Designing a minibinder for a HigA family antidote protein

The starting design is a 90-residue minibinder that lays its strands and loops against a bacterial addiction module antidote protein of the HigA family. Structures and outcomes alike are computed, so every verdict on binding is a prediction from a modelled interface, not a measurement.

Target: MRMFYPPHPGEILAELWLVSLKLTITQAAKNLNVTRKTVSALLNGKTGISPEMALRLELVFGKSAESWLSAQAAYDLW

Starting binder: GPPPTYQLPVWLLNGDVVEVEVPENATLGEILDKVVEAVREYARERGIEIPGDAEFQIYAKRPGRRFVRVADEDVISPDMTVIVKVRVLQ

Binder P9, W11 and E19 meet target F4, with W11 also covering Y5, P6 and P7. Binder Y59, F67, I83 and K85 gather around target I12, L16, W17 and their neighbours, while binder K61 and R66 form salt bridges with target E11 and E15. The binder loop holding L13 and N14 makes backbone hydrogen bonds to target K63, S67 and A71.

Replacements are always in the binder. Each trial alters the best design so far, the parent, which stays in place unless a variant beats it.

Trial 1. Does the variant with N14Y and R66K bind less or more avidly than the parent?

Prediction: Much less avidly. In the parent's loops, N14 bonds backbone to backbone with target A71, and R66 pairs with target E15. The variant has no reliable placement, and neither replacement can be singled out.

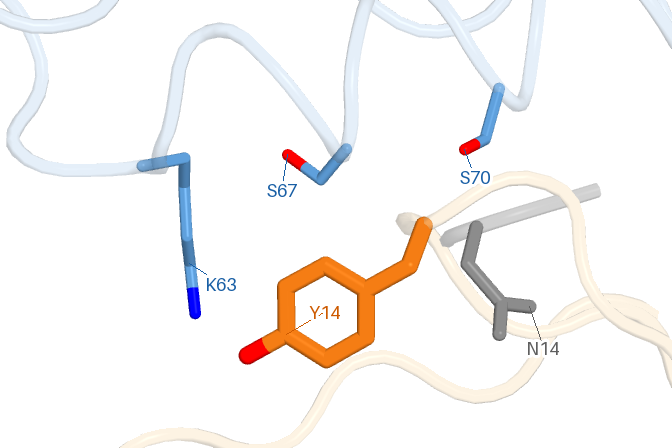
N14Y near target K63, S67 and S70, with the old side chain gray, the new one orange and target residues blue. Here and below, any dashes link polar atoms that lie close in one sampled model; a bond that most other predictions lack is treated as absent in the text.

Trial 2. If we swap in N14L, does the binder hold on any differently?

Prediction: Yes, it loses hold. A hydrophobic side chain replaces a small polar amide, and the docking becomes uncertain. Leucine could still make the backbone bond to target A71, so that contact does not explain the loss.

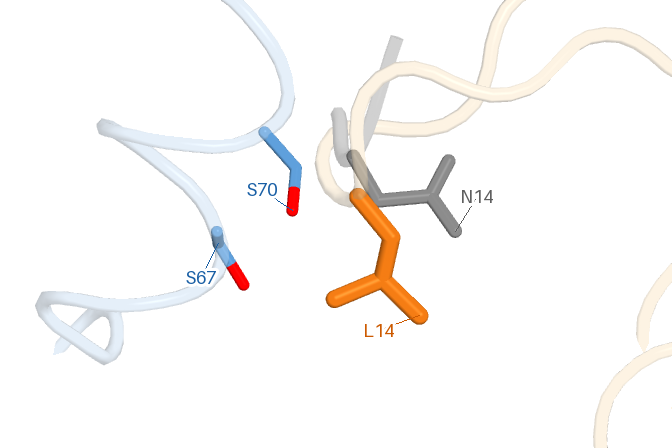
N14L beside target S67 and S70.

Trial 3. Do R66K and F67I strengthen the binder's hold?

Prediction: No, binding stays roughly where it was. Lysine keeps the positive charge and the salt bridge to target E15. Isoleucine, in the same loop, retains phenylalanine's contacts with target P7, E11 and E15, reaches I12 and L16, and adds a backbone bond to E11. Contacts lost at target F4 and Y5 may offset these gains.

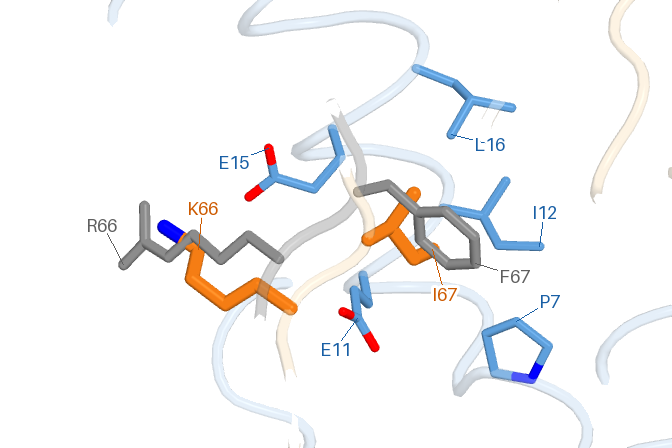
F67I and R66K with target P7, E11, I12, E15 and L16.

Trial 4. Do Y59H, K61A, R66M and F67A make a better or a worse binder?

Prediction: A far worse binder, with no dependable docking. Together they remove the charges paired with target E11 and E15, the phenyl ring against P7, and the third-strand tyrosine against L16. Their separate costs are unknown.

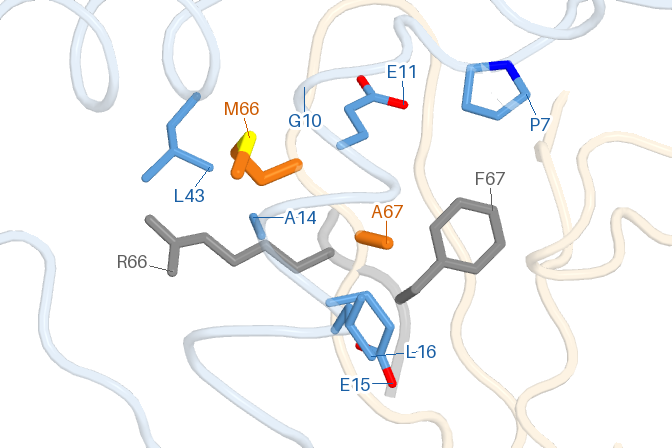
F67A and R66M near target P7, E11, E15 and L16.

Trial 5. What do G15F and P78Y do to complex formation?

Prediction: Complex formation is disfavoured, and the placement is unreliable. Binder G15, on the second strand, grazes target A71 and A74, so a ring may crowd that spot. Loop residue P78 has no lasting target contact, but its replacement could also matter.

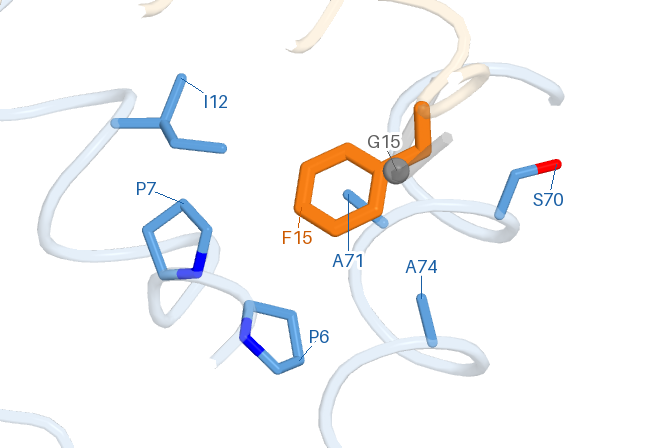
G15F near target S70, A71 and A74.

Trial 6. Is the combination P9W, W11K, E19L and K85F affinity-enhancing, affinity-reducing or affinity-neutral?

Prediction: Strongly affinity-reducing, with no trustworthy docking. Every strand residue meeting target F4 changes, and binder K85 gives up the amine that can bond to the backbone of target L16. Losing tryptophan's broad ring over target F4 to P7 is a plausible cause, though not an isolated one.

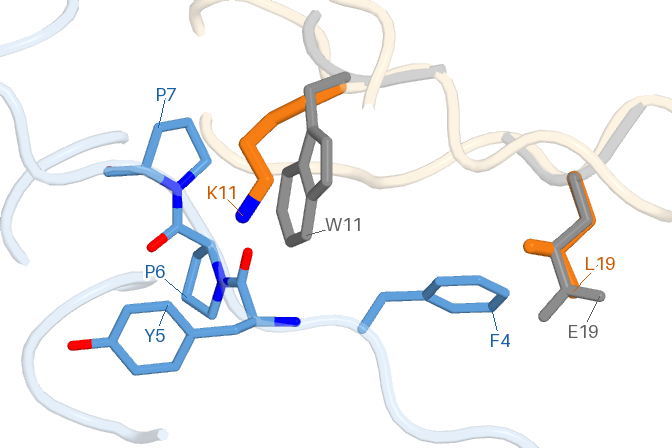
W11K and E19L laid onto the parent's pose, near target F4, Y5, P6 and P7.

Trial 7. Does the I83L variant bind less or more avidly than the parent?

Prediction: Much less avidly. Binder I83, on the fourth strand, nestles against target I12 and L16. Leucine is the same size, yet the variant finds no settled position. Isoleucine branches closer to the backbone, which probably suits both the strand and this hydrophobic patch.

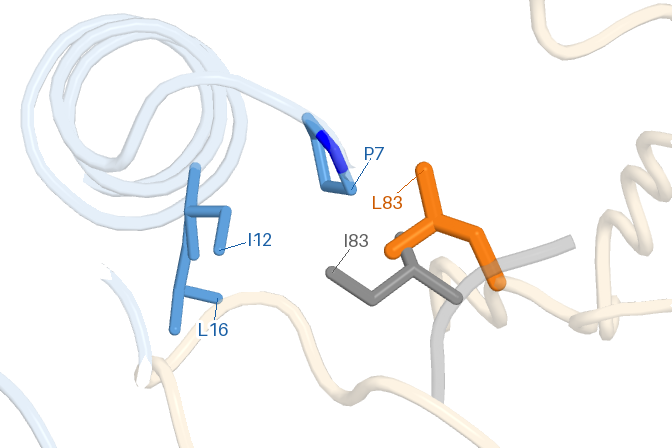
I83L near target P7, I12 and L16.

Trial 8. If we swap in L13E and E30D, does the hold change?

Prediction: Yes, it holds on far better, and this variant becomes the parent. Leucine lay against target W17 and K63. Glutamate keeps the W17 contact, hydrogen-bonds to it, and forms a salt bridge with K63; binder K85 also gains a bond to target S20. Helix position 30 stays off the interface, so L13E is the likelier cause, though it is not tested alone.

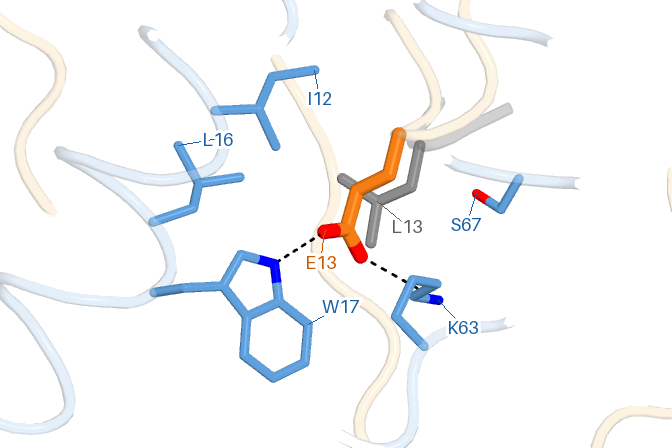
L13E with target I12, L16, W17, K63 and S67.

Trial 9. Does L32R strengthen the binder's hold?

Prediction: Yes, it strengthens binding, and it is carried forward. Neither residue at this helix position makes steady contact with the target. Binder V17 and E19 now touch target F4, while the bond to target S20 disappears. Any effect appears indirect, and the contacts do not explain it.

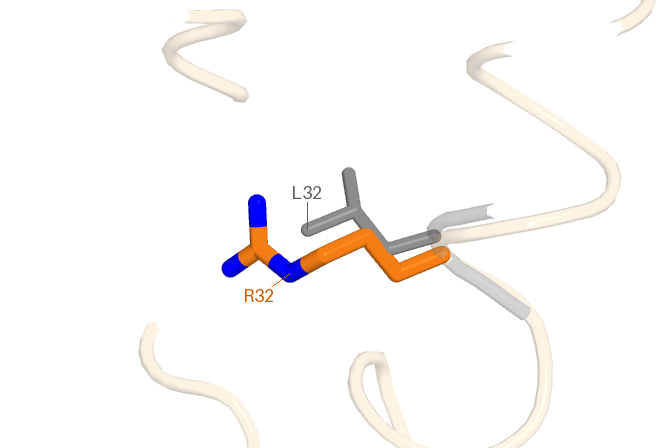
L32R, with no target residue close enough to be drawn.

Trial 10. Does N14Y alone make a better or a worse binder?

Prediction: A worse binder. Tyrosine keeps asparagine's contact with target S67 and its backbone bonds to S70 and A71, and also leans on S70. Further contacts appear elsewhere, so the contacts do not account for the decline.

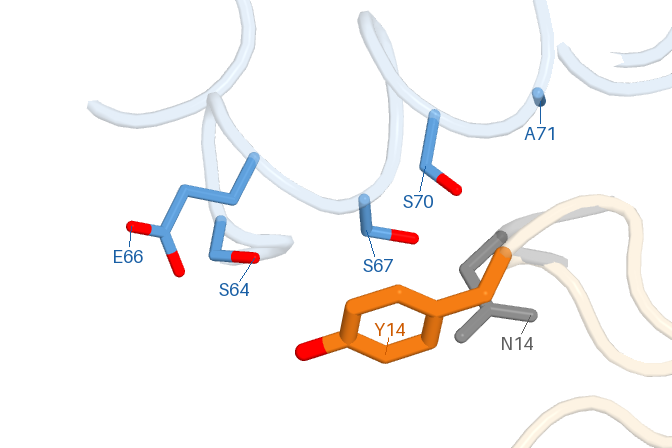
N14Y beside target S67, S70 and A71.

Trial 11. What do E19M and F67H do to complex formation?

Prediction: Complex formation is strongly disfavoured, with no clear docking. Binder E19 touched target F4, and F67 spanned target P7, E11, E15 and L16. Histidine's smaller, polar ring may suit that site poorly, but methionine could share the blame.

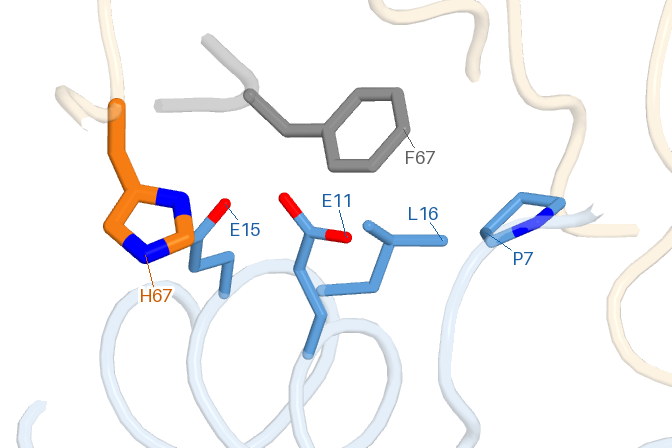
F67H laid onto the parent's pose, near target P7, E11, E15 and L16.

Trial 12. Is the pair N14M and Y59F affinity-enhancing, affinity-reducing or affinity-neutral?

Prediction: Affinity-reducing. Methionine preserves the contacts with target S67, S70 and A71, and phenylalanine still meets target L16 without the hydroxyl. The contacts offer no explanation, though the result fits a preference for asparagine at 14.

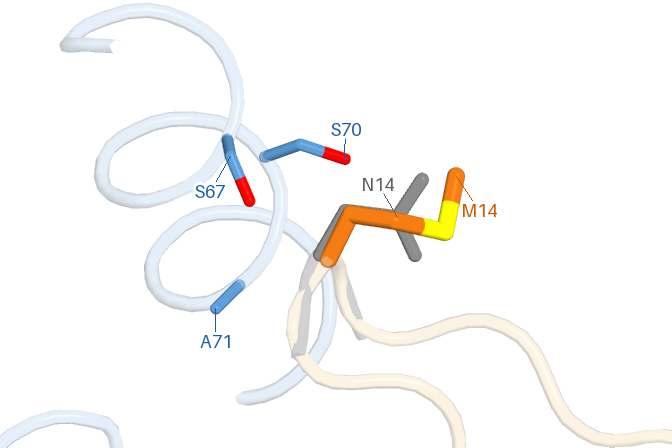
N14M beside target S67, S70 and A71.

Trial 13. Does the variant with E24V and F67L bind less or more avidly than the parent?

Prediction: Less avidly. Loop position 24 stays clear of the target. Leucine at 67 touches only target E15, giving up P7, E11, L16 and the backbone bond to E15. That reduced coverage probably contributes.

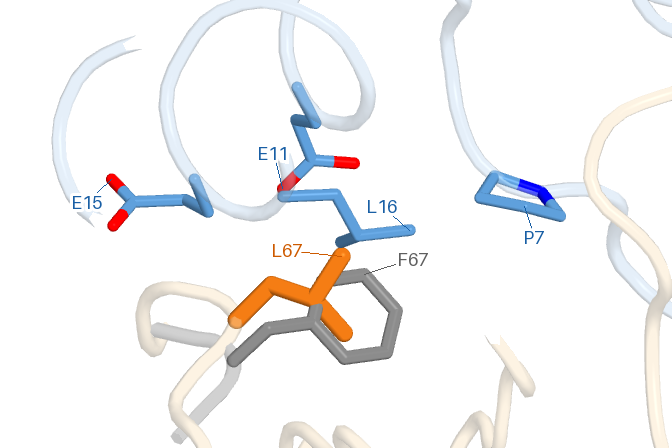
F67L with target P7, E11, E15 and L16.

Trial 14. If we swap in G15D and K61I, does the hold change?

Prediction: Yes, it loses hold badly, and no reliable arrangement emerges. Aspartate brings bulk and charge where glycine skimmed target R2, A71 and A74. Isoleucine, on the third strand, cannot form lysine's salt bridge with target E11. Either could be responsible.

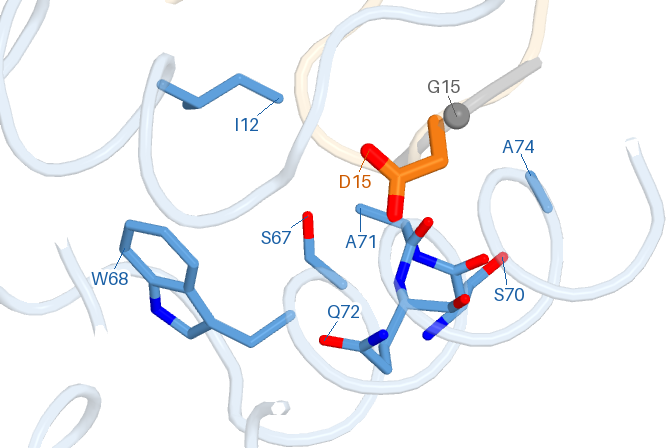
G15D laid onto the parent's pose, near target S70, A71 and A74.

Trial 15. Do E13D, G15A, Y59R and F67I strengthen the binder's hold?

Prediction: No, binding gets much weaker. The shorter aspartate keeps the salt bridge to target K63 but loses L16 and W17. Alanine presses against target S70 and A71, while neighbouring binder N14 loses S67 and S70. Arginine still meets target L16, but isoleucine no longer reaches L16 or P7. These losses may add up.

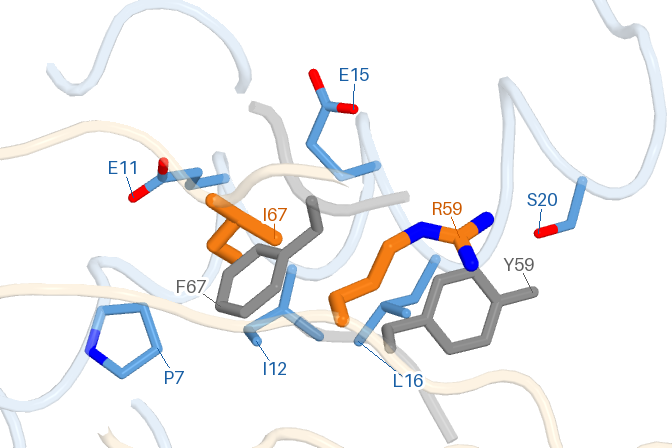
F67I and Y59R near target P7, E11, E15, L16 and S20.

Trial 16. Do E13F and Y59F make a better or a worse binder?

Prediction: A far worse binder, with uncertain docking. Phenylalanine at 13 can neither pair with target K63 nor accept a hydrogen bond from W17. Y59F, facing target L16, allowed docking in trial 12, which casts suspicion on E13F.

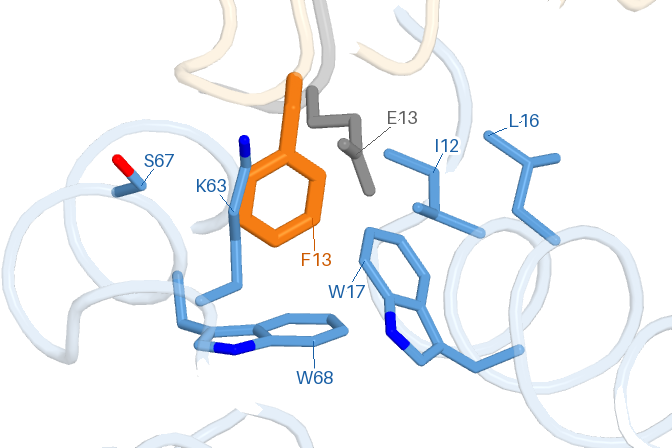
E13F near target L16, W17 and K63.

Trial 17. What do R66K and F67N do to complex formation?

Prediction: Complex formation is strongly disfavoured, with no settled placement. Lysine keeps a positive charge near target E15 and was tolerated alongside F67I in trial 3. The likelier problem is small, polar asparagine replacing the ring against target P7 and L16.

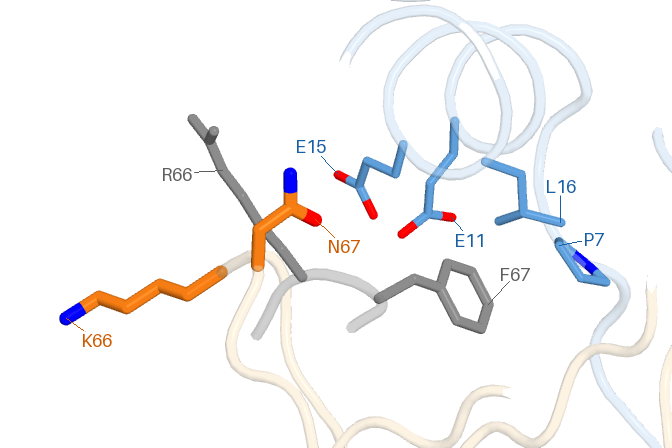
F67N and R66K laid onto the parent's pose, near target P7, E11, E15 and L16.

Trial 18. Is the combination E19Q, K61R, R66M and K85S affinity-enhancing, affinity-reducing or affinity-neutral?

Prediction: Affinity-enhancing, and all four replacements are kept. Glutamine leaves target F4, arginine preserves the salt bridge to E11, and methionine rests against E15, where the parent's R66 had no salt bridge to lose. Serine only brushes target L16 and W17, and binder R87 takes over lysine's bond to the L16 backbone. Binder E13 also reaches target I12, and binder V86 makes a backbone bond to K63. No single replacement can take the credit.

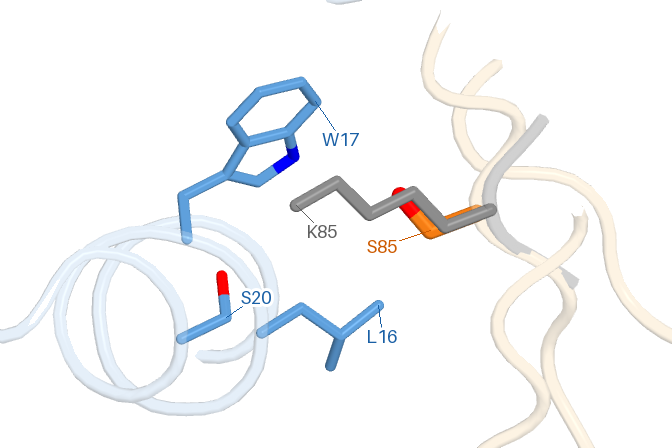
K85S beside target L16, W17 and S20.

This last variant is the best overall, carrying L13E, E19Q, E30D, L32R, K61R, R66M and K85S. It is predicted to bind far better than the start, with a confidently modelled interface.

Final binder: GPPPTYQLPVWLENGDVVQVEVPENATLGDIRDKVVEAVREYARERGIEIPGDAEFQIYARRPGRMFVRVADEDVISPDMTVIVSVRVLQ

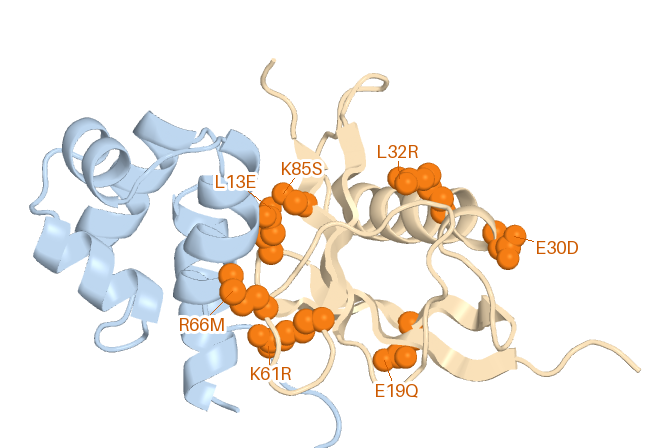
The final complex, with the target pale blue, the binder pale orange and side chains that differ from the start as orange spheres.

The predictions favor a binder that covers the target's hydrophobic patches and answers the charges beside them. That means P9 and W11 over target F4 to P7, isoleucine at 83 against target I12 and L16, Y59 beside target L16, and a large hydrophobe at 67, where phenylalanine is the safest choice. Glutamate at 13 reaches both target W17 and K63, and a positive residue at 61 pairs with target E11. Positions 19, 66 and 85 appear more forgiving.

The predictions also favor leaving N14 and G15 alone near target S67 to A74. They argue against leucine at 83 and large hydrophobes at 14. Less certainly, since these come only in combinations, they argue against any side chain at 15, a shorter or aromatic residue at 13, and small or polar residues at 67.